# Nanobody mutations against a Pyrococcus furiosus glycosyl transferase

Our target was a glycosyl transferase family 1 domain-containing protein from Pyrococcus furiosus.

Target sequence: MSSEDIEGFKKKFNIRPDNFYLLGHSLTAVKMKAEGAKLLIRCLPSLPNNVYLLLSRNGRFIDALKQYAREIGVEDRVIFTGDLDNPHIATTVADIYTHITFGEGLPLALLEVMKIGKPIIASKIGGIPEAIRHPLEGILVENKAEDIIQRVEFLFQNPKIRRKMSVISRRAVEKRFSWRKTAFVLLKHFSKKPDK

Starting nanobody, numbered sequentially along the chain: QVQLQESGGGLVQPGGSLRLSCAASGSISIILNMGWYRQAPGKQREQVATIYIFGEKEYADSVKGRFTISRDNAKNTVYLQMNSLKPEDTAVYYCNANVFTEDDDVVESWGQGTQVTVSS

This is the structural model for those sequences.
Amino acid sequence: MSSEDIEGFKKKFNIRPDNFYLLGHSLTAVKMKAEGAKLLIRCLPSLPNNVYLLLSRNGRFIDALKQYAREIGVEDRVIFTGDLDNPHIATTVADIYTHITFGEGLPLALLEVMKIGKPIIASKIGGIPEAIRHPLEGILVENKAEDIIQRVEFLFQNPKIRRKMSVISRRAVEKRFSWRKTAFVLLKHFSKKPDK
Amino acid sequence: QVQLQESGGGLVQPGGSLRLSCAASGSISIILNMGWYRQAPGKQREQVATIYIFGEKEYADSVKGRFTISRDNAKNTVYLQMNSLKPEDTAVYYCNANVFTEDDDVVESWGQGTQVTVSS
């Protein structure tokens, strides 16, 4: 990924070095993931005013999320990037990844963020607790605004811990690609439900 | 760099109680989590109880309602109150902590283990 691509993204979305960026879960047609994005938006008024939320991709709920951000007065702190040619740009630019969802999902997206080396806050739901070991590989959280706010503030105030978590999470993913560990995680999901 | 000092194990009759303590010392900036695991003969080590940095607690299903974990932040110490003890609680109990050190490292530390024996 070129430095020109990163600088172009920062210019387009006015990314500033004195701001703090949360990357939310990619927008989809799935209501449970859109509810997670809404919960993150709801947290913003209680977070430092230089904390911003990045939401990537397009989805059927984008207009409802924009309206909600306007209603609570944080519309200028939520950045809707749309579809990106290189999806890893938003991950690279963000300070932390916040995977807040009310729906069960496959944990493989979290493994990709761990490989990039971003600190993670993730909902304690479905297969997520099997993908990351709390708290060193990522911080598990209940789907409550007060829990999310507390953990975002902790990482906001502790850049040394963020850097160390990134190293630990990368090492964990490298070790977890062993056949035994990967197979164990997948076997726990072999009896999957229909898509919701 | 980080030491864990356990105390409180021993022999007790079924239905009895014990209280384990574990004090962390050394190069400690922030304790990320602390708690206990146990290992009975012929079994894998299992989590018993953990308290995390934000006060959230986790218990094994087999001990819920009988065991209570608590913390004294000023002393970097956690306690495990074990009530209504059963023979199947017999195991070596190991203190575990994950610590962010003053040297900006994250260290996982284990205690030496303390024997808890529940027998008639």

All the structures and binding outcomes here came from computation, and none from measurement.

## Round 1: I30R and E56A

We began with I30R in CDR1 and E56A in CDR2. I30 had rested against the target's F154, while E56 had hydrogen-bonded to H134 and formed a salt bridge with R151. Together, the mutations were predicted to impair binding severely, and no reliable pose emerged. Putting charge on a hydrophobic contact and removing a polar anchor could each have been responsible.

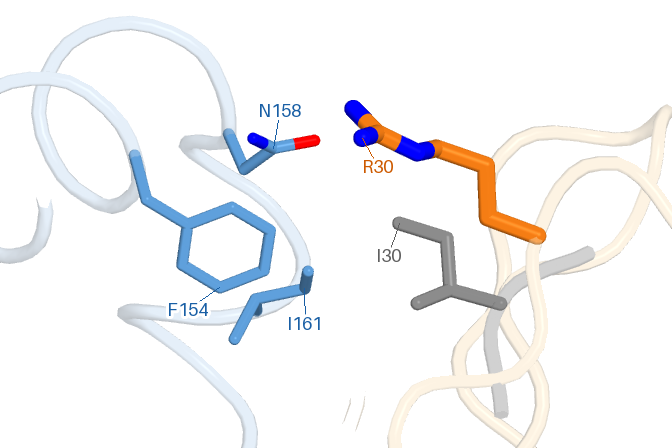
I30R beside target F154, N158 and I161, with the old side chain gray, the new one orange and target residues blue. In every panel, a dashed line is a polar contact in that particular model; the text follows the consensus of the predictions, so the two can differ.

## Round 2: I30L

Still on the starting design, I30L swapped the isoleucine touching target F154 for its isomer. This was predicted to be neutral, and we kept isoleucine. Leucine met F154 too, suggesting that either branching pattern could supply the hydrophobic contact.

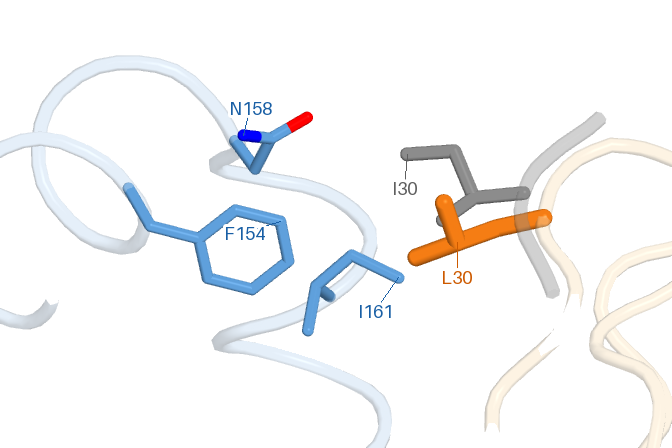
I30L with target F154, N158 and I161.

## Round 3: F54V and D104Q

In CDR2, F54 had lain against the target's I139, Q150, R151 and F154. In CDR3, D104 had packed against target K160 and paired with its charge. F54V with D104Q was computed to be highly unfavorable, leaving no dependable pose. Valine lacks the ring's reach and glutamine lacks the charge, but we could not separate their effects.

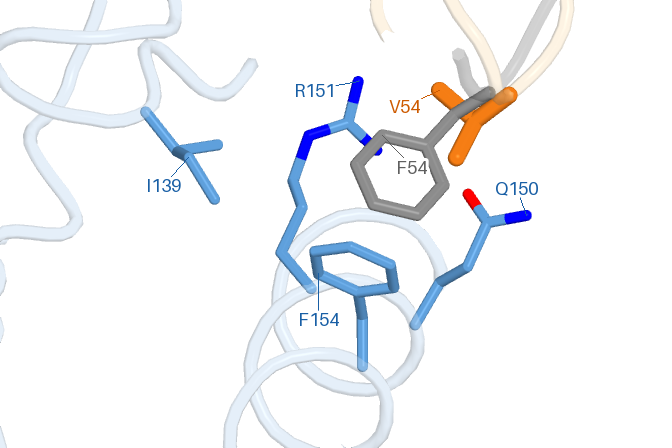
F54V, overlaid on the earlier design's pose, with target I139, Q150, R151 and F154.

## Round 4: N33F

Next came N33F in CDR1, where asparagine had only grazed the target's P135. It was predicted to boost binding, and the variant became the best design so far. The phenylalanine settled against P135. Aromatic rings pack well on proline, so this probably turned a marginal contact into a useful one.

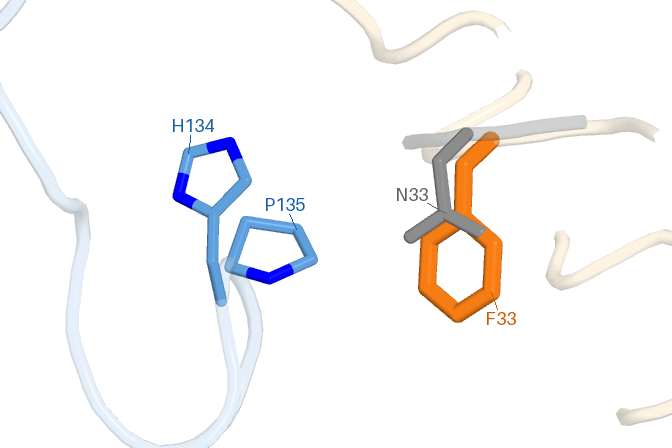
N33F with target H134 and P135.

## Round 5: F54T and F100L

On that design, F54T replaced the ring contacting target I139, Q150, R151 and F154, and F100L replaced the CDR3 ring contacting K160 and I161. The pair came out far behind in the prediction, with no trustworthy placement on the target. Losing aromatic surface at two sites was a plausible cause, though each site's share was unknown.

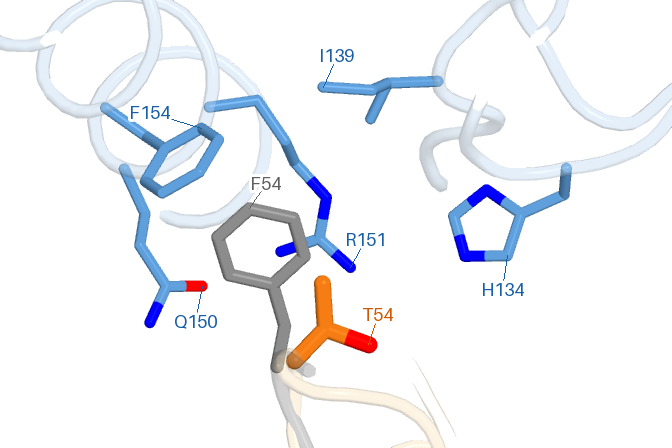
F54T, overlaid on the earlier design's pose, with target H134, I139, Q150, R151 and F154.

## Round 6: I30P

I30P put proline in place of the isoleucine on target F154. Binding was predicted to diminish sharply, and the pose became uncertain. Proline is nonpolar, like the tolerated leucine, but it is shorter and constrains the backbone, which may have distorted CDR1.

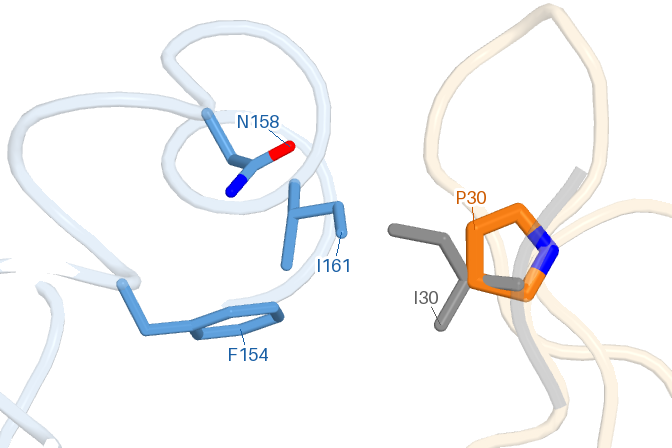
I30P, overlaid on the earlier design's pose, with target F154, N158 and I161.

## Round 7: Y52Q

Now to CDR2, where Y52 had been touching the target's H134 and P135. Y52Q was predicted to be deleterious.

Glutamine reached only H134. Elsewhere, binder F33 lost P135 and D105 lost its salt bridge to target K164. New contacts from I53 to P135, F54 to H134 and F100 to K164 did not compensate. The tyrosine may have been supporting its neighbors as well as covering the target.

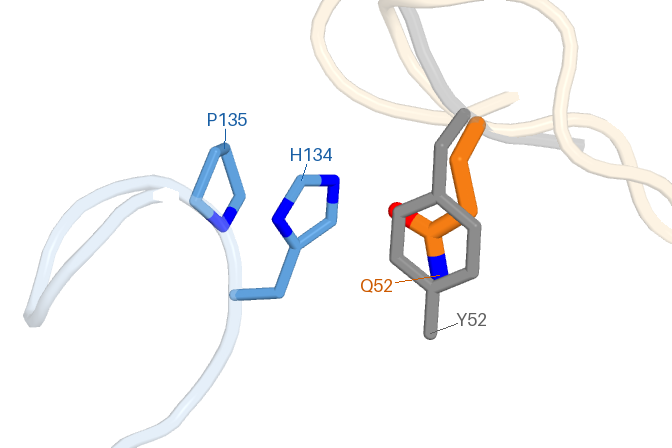
Y52Q with target H134 and P135.

## Round 8: L32F

Back in CDR1, L32F exchanged a leucine that had contacted the target's L136. The mutation was computed to be favorable, and it joined N33F in the best design so far. The ring kept L136 and added P135 and I161, apparently bridging a nonpolar patch that leucine had only partly covered.

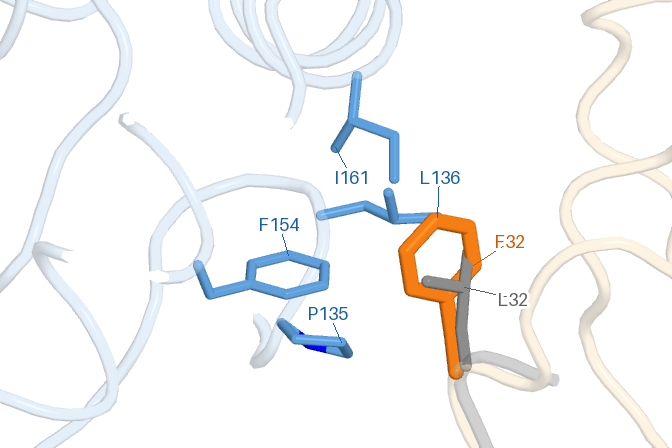
L32F with target P135, L136, F154 and I161.

## Round 9: Y52R and F100W

In this new background, Y52 had contacted target H134, and F100 had contacted K160 and I161. Y52R with F100W was predicted to impair binding greatly, and no convincing pose was found. Arginine might have suited the H134 site poorly, or tryptophan might have been too bulky. This round alone could not tell us.

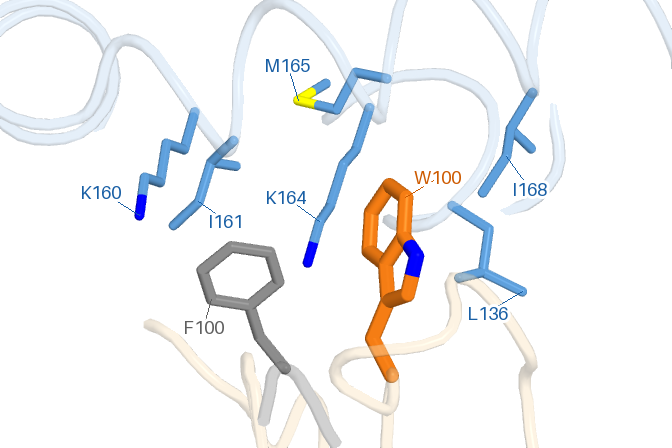
F100W with target L136, K160, I161, K164, M165 and I168.

## Round 10: S29K and F100W

Here F100W, again replacing the ring on target K160 and I161, was paired with S29K, at a CDR1 position with no stable target contact. The pair came out ahead in the prediction, and both entered the best design so far.

K29 made no lasting contact either, while W100 extended to target K164. Binder Y52 regained P135, and D104 lost a backbone hydrogen bond to K164. Tryptophan's broad face suits the hydrocarbon stems of lysines, but neither mutation was tested alone, so the credit stayed shared. Its acceptance here did cast suspicion on Y52R in round 9.

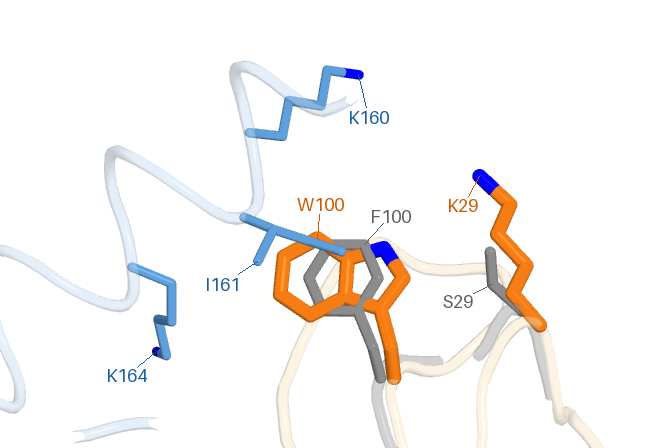
F100W and S29K, with target K160, I161 and K164.

## Round 11: Y52L

Could leucine stand in for the tyrosine on target H134 and P135? Y52L was predicted to diminish binding. Leucine held only H134, and although binder F54 also reached that histidine, F33 came away from P135. The resemblance to glutamine suggested that hydrophobicity could not replace the ring's shape.

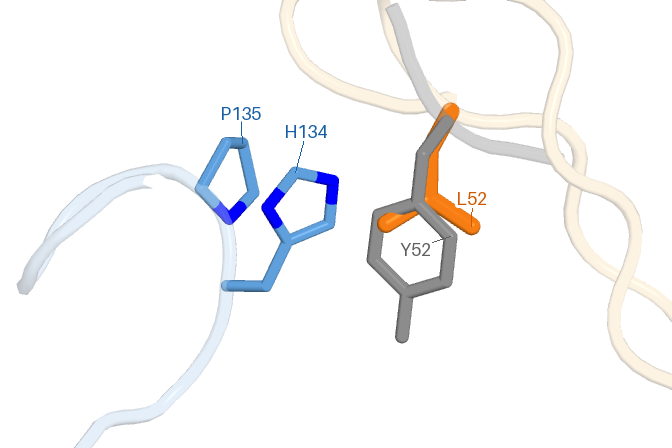
Y52L with target H134 and P135.

## Round 12: Y52T

Y52T offered a small hydroxyl-bearing side chain where tyrosine had covered target H134 and P135. It was computed to be very unfavorable, with no well-defined pose. Threonine was probably too short to fill the space, and having a hydroxyl was evidently not enough.

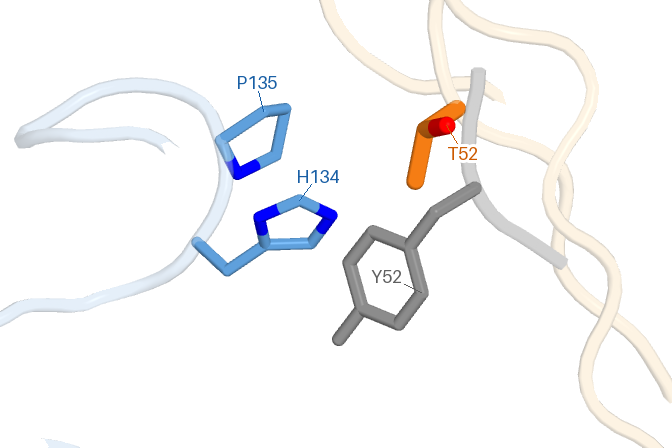
Y52T with target H134 and P135.

## Round 13: V106P

In CDR3, V106 had packed against the target's L136 and K164. V106P was predicted to be strongly deleterious.

Proline kept both partners, and binder I30 even gained I161. However, F33 and Y52 lost P135, and D104 stopped packing on K160. A constrained CDR3 backbone may have shifted the fit across the interface.

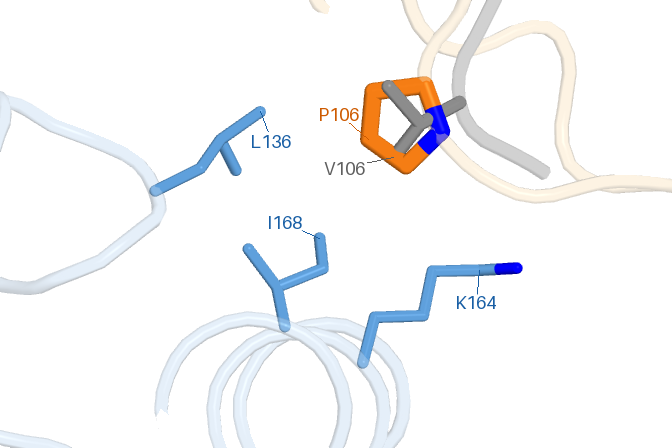
V106P with target L136, K164 and I168.

## Round 14: Y52V

With Y52V, a compact hydrophobe replaced the tyrosine on target H134 and P135. The variant came out far behind in the prediction.

Valine touched only H134. Binder F33 lost P135, D105 lost its salt bridge to K164, and K29 sat near the like charge of target K160. Valine and threonine, both short and branched close to the backbone, had fared worse than leucine and glutamine, suggesting that reach mattered.

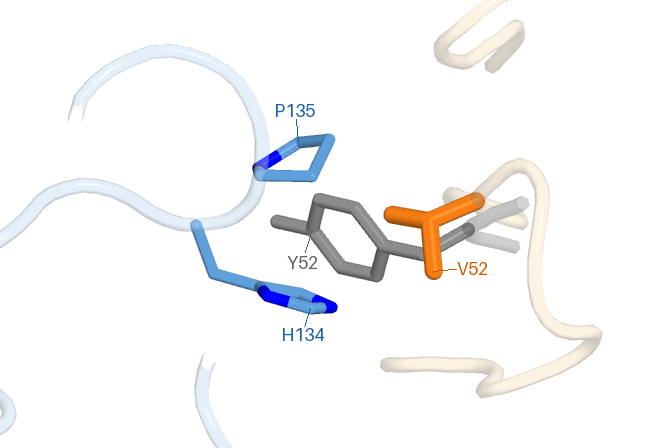
Y52V with target H134 and P135.

## Round 15: F54S

F54S changed only the phenylalanine lying against target I139, Q150, R151 and F154. It was predicted to impair binding drastically, and no pose could be trusted. Serine presumably left that surface uncovered. Ring loss alone was therefore costly, which could also help explain rounds 3 and 5.

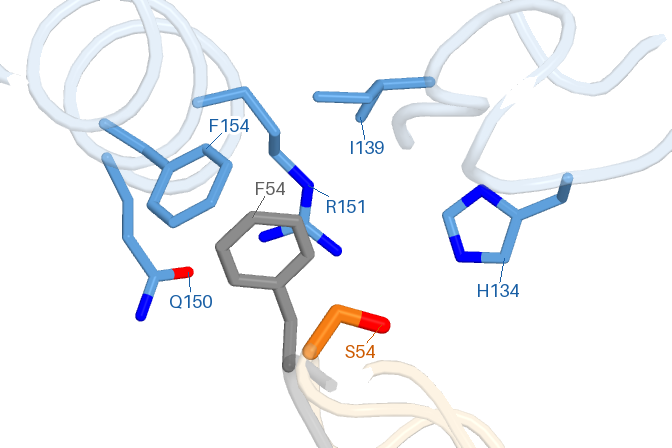
F54S, overlaid on the earlier design's pose, with target H134, I139, Q150, R151 and F154.

## Round 16: I30R

I30R returned, this time without E56A, replacing the isoleucine on target F154. It was computed to be markedly unfavorable. Arginine still touched F154, while binder W100 lost K164. Those contacts hardly explained so large an effect, though a positive charge may have been unwelcome on this hydrophobic, lysine-flanked surface.

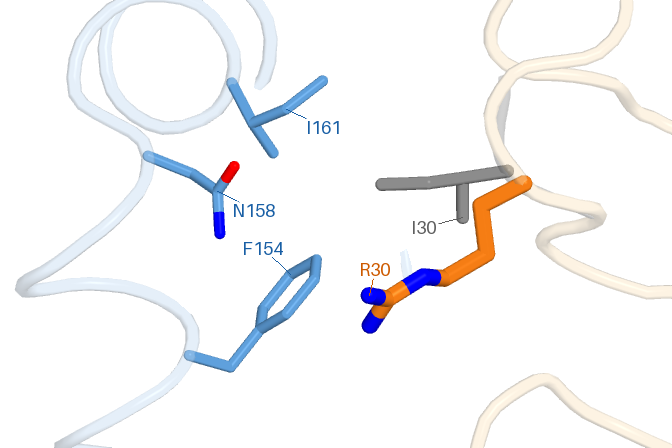
I30R with target F154, N158 and I161.

## Round 17: F32N

F32N put an amide where the ring had spanned target P135, L136 and I161. It was predicted to diminish binding.

Asparagine kept P135 and L136 but missed I161. Binder Y52 lost P135, V106 lost K164, and W100 traded K160 for L136, while D104 recovered its backbone hydrogen bond to K164. A small polar group was probably a poor match for this nonpolar patch.

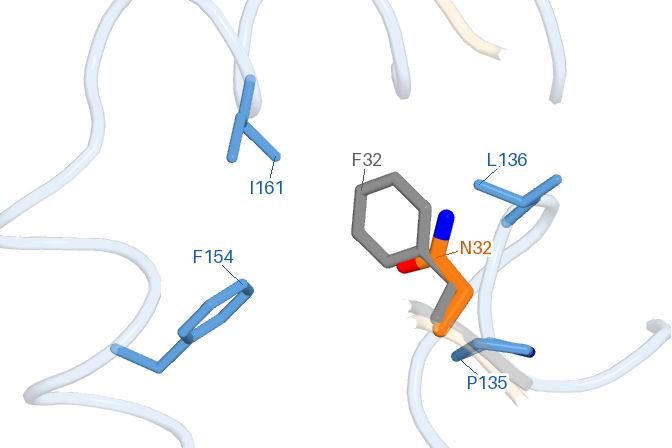
F32N with target P135, L136, F154 and I161.

## Round 18: F32L

F32L restored the original leucine in place of the ring on target P135, L136 and I161. It came out behind in the prediction. Leucine touched only L136, mirroring round 8 and supporting the idea that the patch rewarded breadth as well as hydrophobicity.

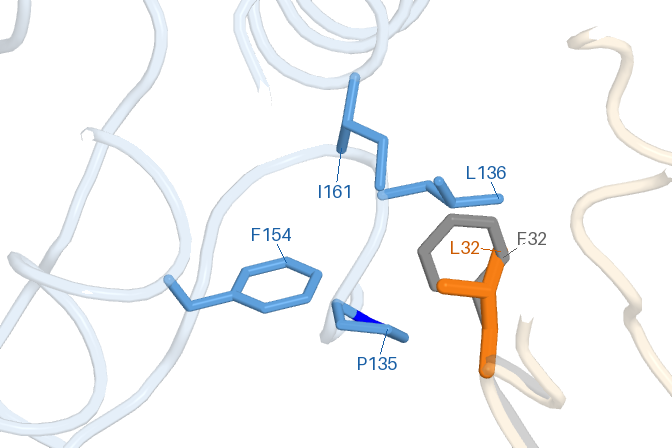
F32L with target P135, L136, F154 and I161.

## The final design

The overall best was the round 10 design, carrying S29K, L32F, N33F and F100W. It was predicted to improve binding greatly over the start, and its interface was modelled with confidence.

Final sequence: QVQLQESGGGLVQPGGSLRLSCAASGSIKIIFFMGWYRQAPGKQREQVATIYIFGEKEYADSVKGRFTISRDNAKNTVYLQMNSLKPEDTAVYYCNANVWTEDDDVVESWGQGTQVTVSS

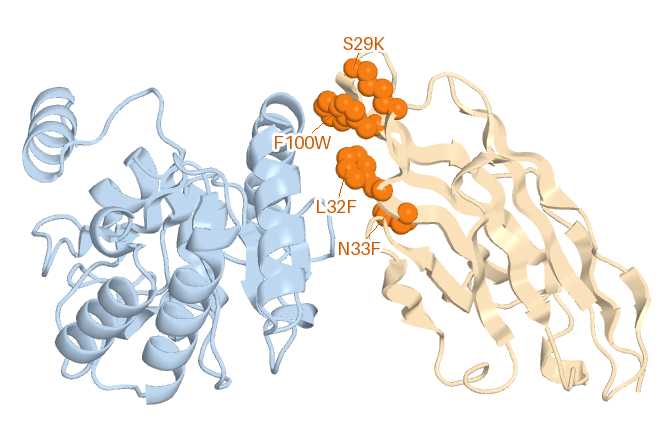
The whole final complex, with the target pale blue, the binder pale orange and side chains that differ from the start as orange spheres.

## What this target wants from a binder

Above all, the predictions favored aromatic side chains. Binder F32 spanned target P135, L136 and I161, F33 rested on P135, and Y52 covered H134 and P135. F54 lay across I139, Q150, R151 and F154. W100 covered K160, I161 and K164, although its benefit was never separated from that of S29K.

Around these rings, the predictions favored isoleucine or leucine at position 30 against target F154, and valine over proline at 106 against L136 and K164. Binder I53 added packing on P135 and F154. Acidic residues met the target's positive charges, with E56 pairing with R151 and hydrogen-bonding to H134, D104 pairing with K160, and D105 with K164. Their individual value remained untested.

The predictions argued against giving up the rings at 32, 52 and 54, against arginine at 30, and against proline at 30 or 106. Keeping a local contact was no guarantee, since several disfavored variants still touched their partners while contacts elsewhere slipped, often at target P135.